Interviewer: The target is dihydroneopterin aldolase from Acidocella sp.: MLKYEASLVLRGLVVSASIGVHDFERENRQRLLIDVELTLANPLRPQRDDISEVLDYRFLHTEIQKLLSAGHYELQETLTHDIARFCLSRPEVTRVSIHTRKPDIYPDVESIGYNLTVEK

The starting minibinder is: GKKEEAEKIAARAIRKLREQIAFGKEHGEKGENSPAAKMIRHYIKQFAEIKNEELVAKVFEVFYELLKELQ

Co-folded model of the target and the binder:
Amino acid sequence: MLKYEASLVLRGLVVSASIGVHDFERENRQRLLIDVELTLANPLRPQRDDISEVLDYRFLHTEIQKLLSAGHYELQETLTHDIARFCLSRPEVTRVSIHTRKPDIYPDVESIGYNLTVEK
Amino acid sequence: GKKEEAEKIAARAIRKLREQIAFGKEHGEKGENSPAAKMIRHYIKQFAEIKNEELVAKVFEVFYELLKELQ
Repeated sequence: MLKYEASLVLRGLVVSASIGVHDFERENRQRLLIDVELTLANPLRPQRDDISEVLDYRFLHTEIQKLLSAGHYELQETLTHDIARFCLSRPEVTRVSIHTRKPDIYPDVESIGYNLTVEK
Repeated sequence: GKKEEAEKIAARAIRKLREQIAFGKEHGEKGENSPAAKMIRHYIKQFAEIKNEELVAKVFEVFYELLKELQ
């Protein structure tokens, strides 16, 4: 008997974000990099080769853009938890793992980020 | 040493600014008030405090050329 594990992965999304507590961040947008991994409740081969058989991943990109366009986030943590919340609202998703990071804010640091994993 | 570390920091900063310019171009964020332009000016302020006049002068030359590309 084969055991299956499957996930959908959004990797390397780069967005223009209004985020951060520092004065420069409140006055200026910056790049934010986002990775999301959604662990799926059903890891099995679809019975038909049809989008109706699987979780359509397009909502992930759309919902992230909506969150970022709604206003200023003070904290990466808040944004990341909001992303996790809408991902876990999907019955197809059992676990979400998210990594956000600011690559630009410090010239001497590659990036500063936050990792979050939430499981139902 | 400290000189080598400052040069590595400058190179990283320049690479990241080029990435920011490319990102802005792809997303229609151009001009002197673009996020990339504002970040370059922010970096200039940070590097102005480095006690290595030769390195700072060379870095600033690159930063100002990048600002020209955004205008």

Designer: Every structure and every effect on binding here is computed, not measured.

Interviewer: Would F47E disrupt binding to the target?

Designer: Yes, binding is predicted to suffer. F47, in the binder's second helix, rests on target P107, and with glutamate there no reliable complex emerges. A charged group is probably a poor partner for proline's nonpolar ring.

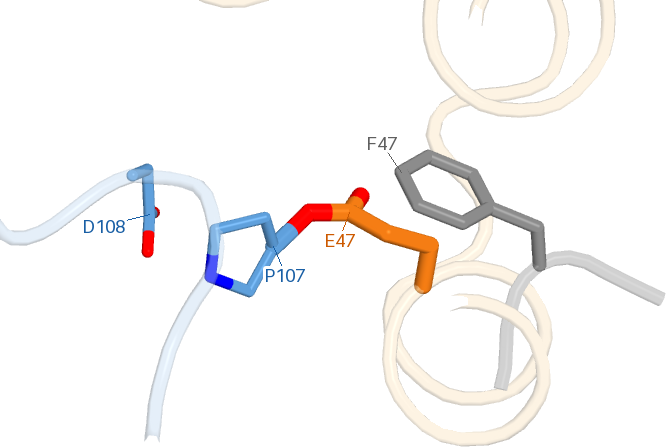
F47E near target P107 and D108, with the old side chain gray, the new one orange and target residues blue. Dashes in these pictures mark polar contacts in a single prediction; the text follows the consensus of the predictions, so the two can differ.

Interviewer: Tell me whether the K38E variant gains or loses affinity.

Designer: It loses predicted affinity. K38, also in the second helix, lies against target N28, while the variant has no dependable placement. Reversing the charge may cause repulsion from the target's nearby E27.

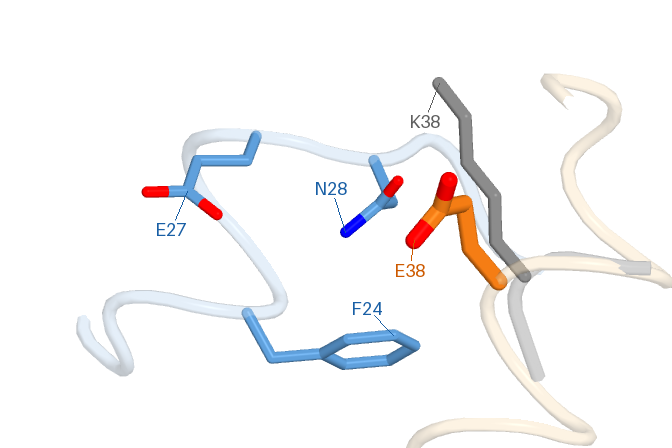
K38E with target F24, E27 and N28.

Interviewer: Does K16M help or hurt?

Designer: It hurts, the prediction says. From the first helix, K16 hydrogen-bonds to the backbone of target P103, Y106 and V109. Methionine has similar reach but cannot donate those bonds, which may be why the binder finds no convincing position.

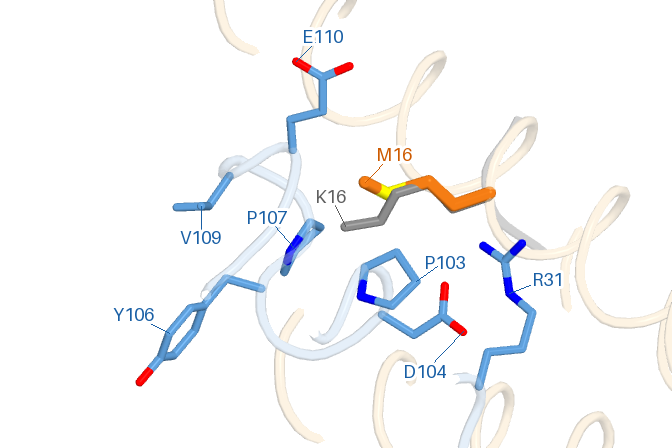
K16M beside the target loop spanning P103 to E110.

Interviewer: Consider A13L+R15E. Does it raise, lower or preserve binding?

Designer: It lowers predicted binding and leaves the docking uncertain. In the first helix, A13 grazes target P107 and R15 forms a salt bridge with target E110. Leucine might crowd the proline, and glutamate would replace attraction with repulsion, but I can't apportion the blame.

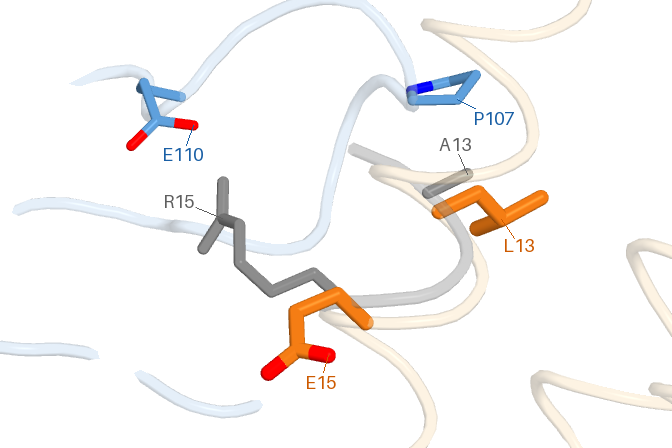
A13L+R15E with target P107 and E110.

Interviewer: Is binding preserved in the K16T variant?

Designer: No, it's predicted to fall, again without a trustworthy complex. Threonine can hydrogen-bond, but it is probably too short to reach the three target backbone groups that lysine engages. Polarity alone doesn't seem sufficient.

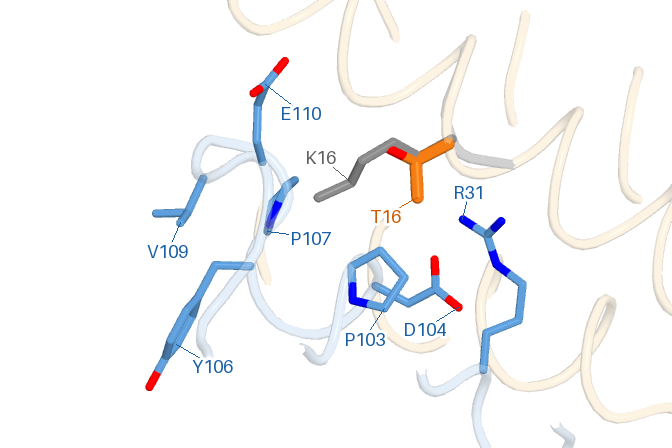
K16T with target residues including P103, Y106 and V109.

Interviewer: Assuming M39R were built, would it beat the template, our best design so far?

Designer: Probably not; they're predicted to be about even. M39, in the second helix, touches target F24 and D104. Arginine keeps F24, presumably through its nonpolar stem, and trades D104 for Q30. Binder K16 gains a backbone hydrogen bond to target E110, but binder E29, K38 and Y43 each lose an interaction. We keep methionine.

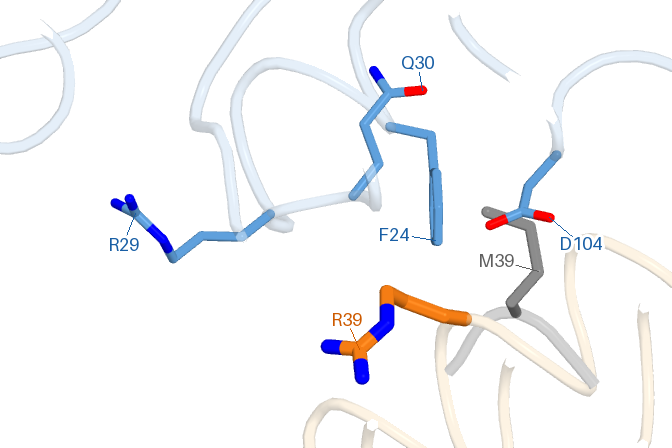
M39R with target F24, R29, Q30 and D104.

Interviewer: Would F47Y disrupt binding?

Designer: Yes, that's the expectation. Tyrosine only adds a hydroxyl to the ring that meets target P107, yet no clear binding arrangement results. Both replacements here add polarity, which may suit the site poorly, though the contacts don't establish that.

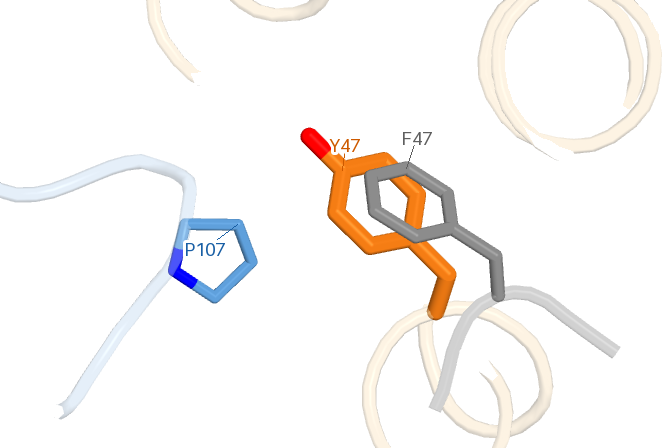
F47Y beside target P107.

Interviewer: Does F23V+K38Y gain or lose affinity?

Designer: It loses affinity in the prediction, and its placement is unreliable. F23, in the first helix, covers target strand residues V14, V15, S16 and R31, a patch valine is probably too small to span. Tyrosine also removes the positive charge beside target N28, so either substitution could be responsible.

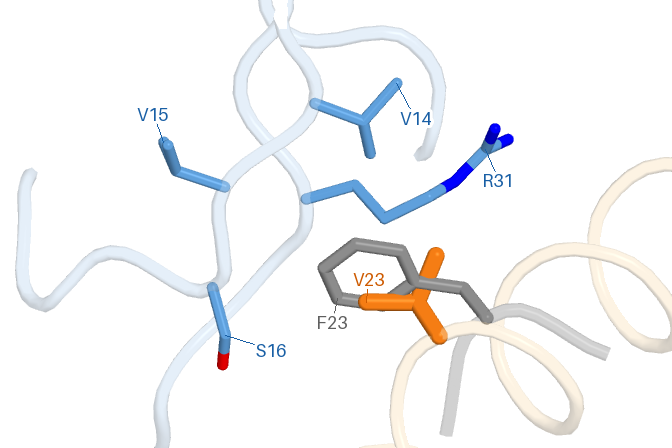
F23V with target V14, V15, S16 and R31.

Interviewer: And Q20N: help or hurt?

Designer: It helps, by a large predicted margin. Q20, in the first helix, touches target D104, whereas asparagine touches both D104 and R31. Binder K16 now leans on target P107 and binder Q46 hydrogen-bonds to the backbone of target I105, although binder E29 loses its bond to target S16. An amide one carbon shorter may let the helices seat better. This becomes the template.

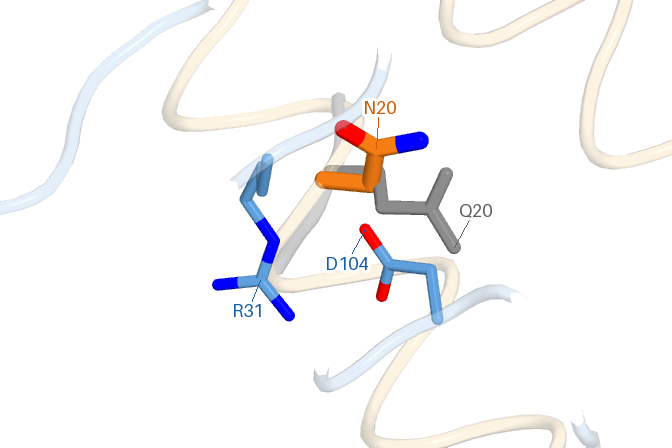
Q20N with target R31 and D104.

Interviewer: Consider N20E+E29P. Does it raise, lower or preserve binding?

Designer: It sharply lowers predicted binding, and no credible complex remains. Glutamate restores glutamine's length and adds a negative charge where N20 meets target D104 and R31, so crowding or repulsion from D104 is plausible. Binder E29 only brushes target S16, but proline could reshape the loop between the helices. The effects can't be separated.

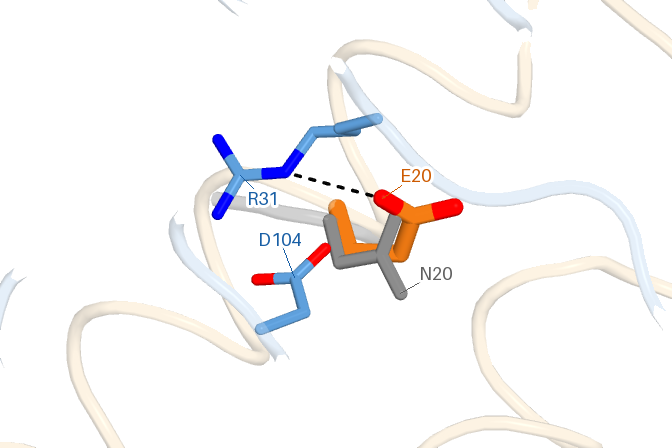
N20E with target R31 and D104.

Interviewer: Is binding preserved with K16E+K38R?

Designer: No, predicted binding is reduced, and the binder docks differently. K16 had bonded to the target's P103 loop, and K38 had rested on target F24 and N28. Now E16 pairs with target K66 but sits near the like-charged E63, while R38 meets target H72, Y73 and D82. Losing lysine's backbone bonds may release the original site, consistent with the other K16 variants, though R38 could contribute.

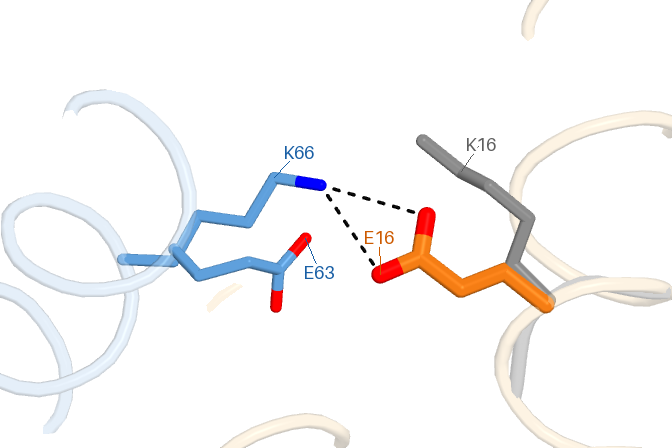
K16E with target E63 and K66, the old binder overlaid on the new pose.

Interviewer: Would E19K+F23M, if built, beat the template?

Designer: Probably not; it's predicted to fall short. In the first helix, E19 forms a salt bridge with target R31, and lysine puts a positive charge there instead. Methionine reaches the same four target residues as F23, and binder N20 swaps packing on target D104 for a hydrogen bond. Charge repulsion is the likelier culprit, but losing the aromatic ring may matter too.

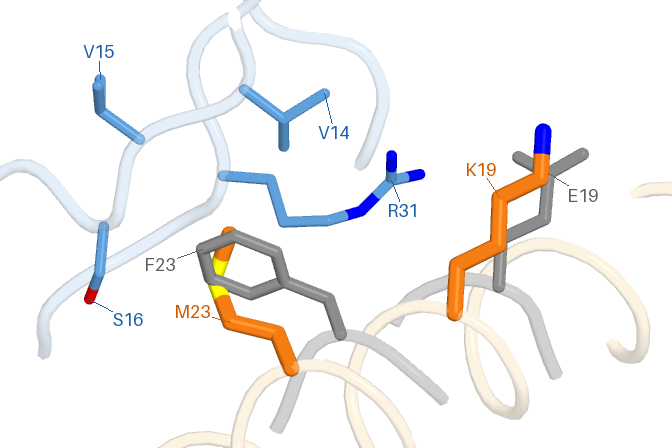
E19K+F23M with target V14, V15, S16 and R31.

Interviewer: Would Q46Y disrupt binding?

Designer: No, it enhances predicted binding. Q46, in the second helix, touches target P107 and bonds to the backbone of I105. Tyrosine gives up that bond but lies across P107 and D108 and hydrogen-bonds to D108, while binder H42 takes over the I105 bond. A ring with a polar tip seems well matched to a proline followed by an aspartate. The template now includes Y46.

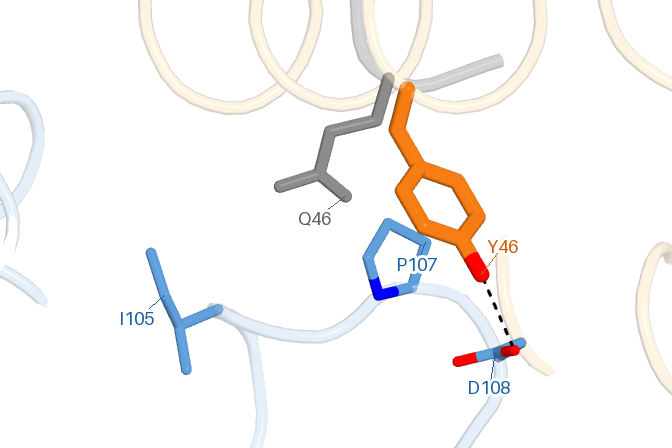
Q46Y with target I105, P107 and D108.

Interviewer: Tell me whether M39W+I44Q gains or loses affinity.

Designer: It's computed to lose affinity. Tryptophan keeps methionine's contacts with target F24 and D104, adds Q30 and I105, and bonds to the backbone of R29. However, binder N20, K38 and H42 each lose an interaction, so its bulk may displace neighbors. Position 44 has no lasting target contact with either residue, but glutamine could affect the binder's own fold.

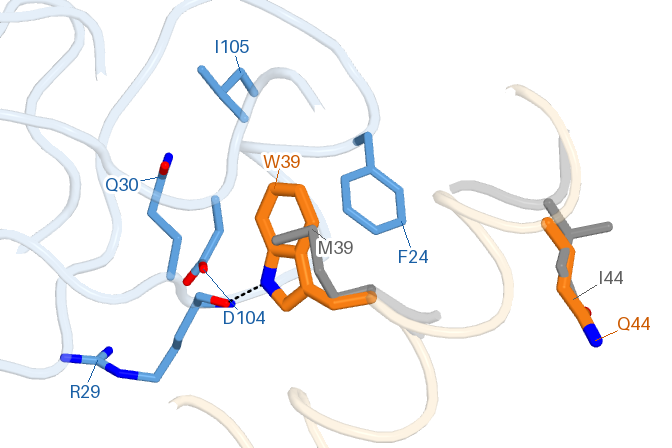
M39W+I44Q with target F24, R29, Q30, D104 and I105.

Interviewer: Does P35F+H42R help or hurt?

Designer: It helps in the prediction. Both sit in the second helix. P35 hardly reaches target R29, whereas phenylalanine settles against F24, N28 and Q30. Arginine retains histidine's contact with target F24 and its bond to the I105 backbone, but no longer packs against I105. Binder A13, E19 and H27 gain packing, while F47 leaves target P107. The added aromatic surface is a plausible cause, but neither substitution is tested alone. Both join the template.

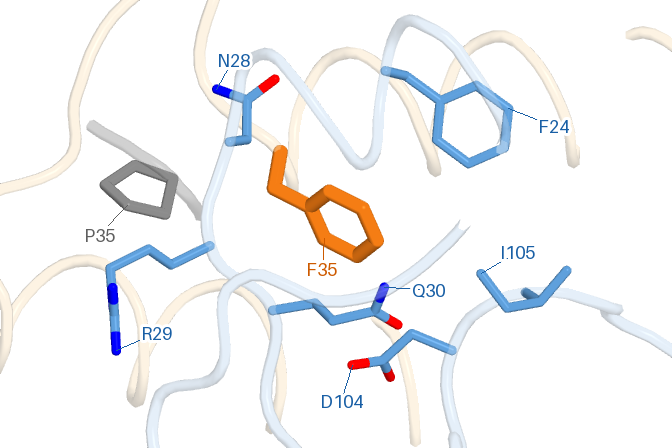
P35F with target residues including F24, N28 and Q30.

Interviewer: Consider Y43A. Does it raise, lower or preserve binding?

Designer: It lowers modelled binding. From the second helix, Y43 rests on target D104, Y106 and P107 and hydrogen-bonds to the D104 backbone. Alanine only skims P107. Binder K16 gains a bond to the backbone of target E110, apparently too little to make up for the missing ring and hydroxyl.

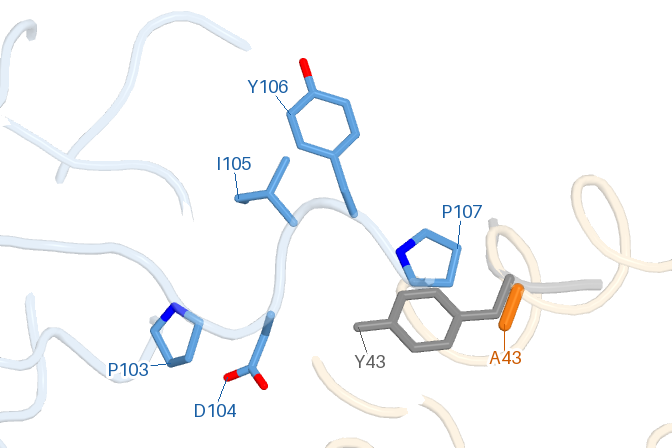
Y43A beside target P103, D104, I105, Y106 and P107.

Interviewer: Is binding preserved in R12M+M39W?

Designer: No, it's expected to weaken. R12, in the first helix, bonds to the backbone of target D108, touches V109 and forms a salt bridge with E110. Methionine touches all three but makes neither polar interaction. Tryptophan again adds target Q30 and I105, while binder E19 and Y43 lose some packing. Both W39 variants fall short, but each carries a second substitution, so tryptophan's share is uncertain.

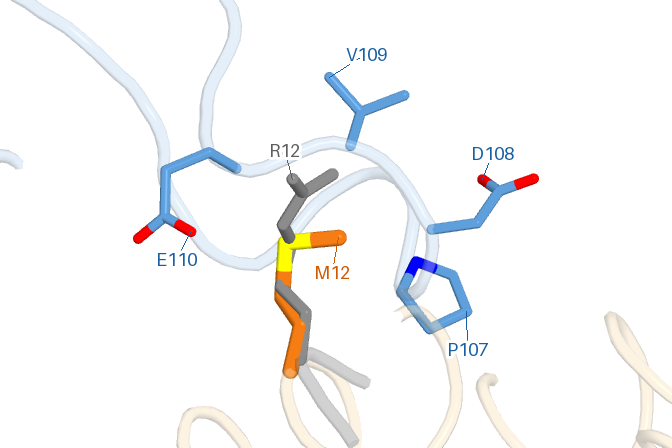
R12M with target P107, D108, V109 and E110.

Interviewer: Which design comes out best overall?

Designer: Q20N+P35F+H42R+Q46Y, which has a confidently modelled interface and is predicted to bind far better than the start.

Its sequence is: GKKEEAEKIAARAIRKLRENIAFGKEHGEKGENSFAAKMIRRYIKYFAEIKNEELVAKVFEVFYELLKELQ

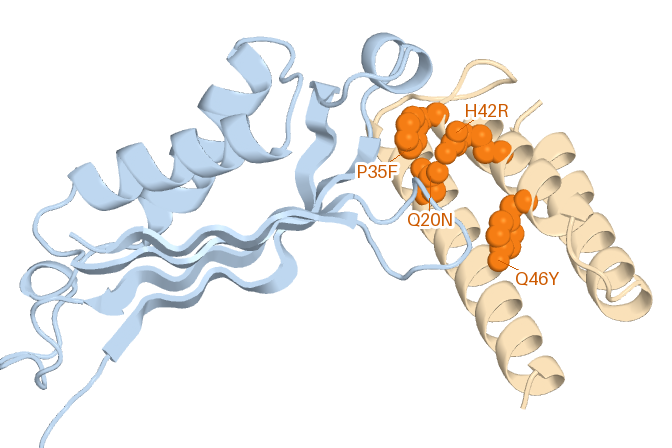
The final complex, with the target pale blue, the binder pale orange and side chains that differ from the start as orange spheres.

Interviewer: What does this target want from a binder?

Designer: The predictions favor a binder that grips the target loop from P103 to E110. On the first helix, that means K16 for backbone hydrogen bonds, R12 and R15 facing target E110, and a short amide, N20, beside target D104. Binder E19 complements target R31, and F23 covers the neighboring strand.

On the second helix, they favor Y43 and Y46, whose rings lie on target P107 while also supplying hydrogen bonds. Around target F24, they favor F35 and R42 as a pair, K38 near target E27 and N28, and a flexible side chain at 39, where methionine and arginine fare alike.

They argue against replacing K16, shrinking Y43 or making F47 more polar, and, less directly, against placing like charges opposite target E27, R31, D104 or E110. Extra contacts alone don't ensure better predicted binding, especially when existing interactions are lost along the way.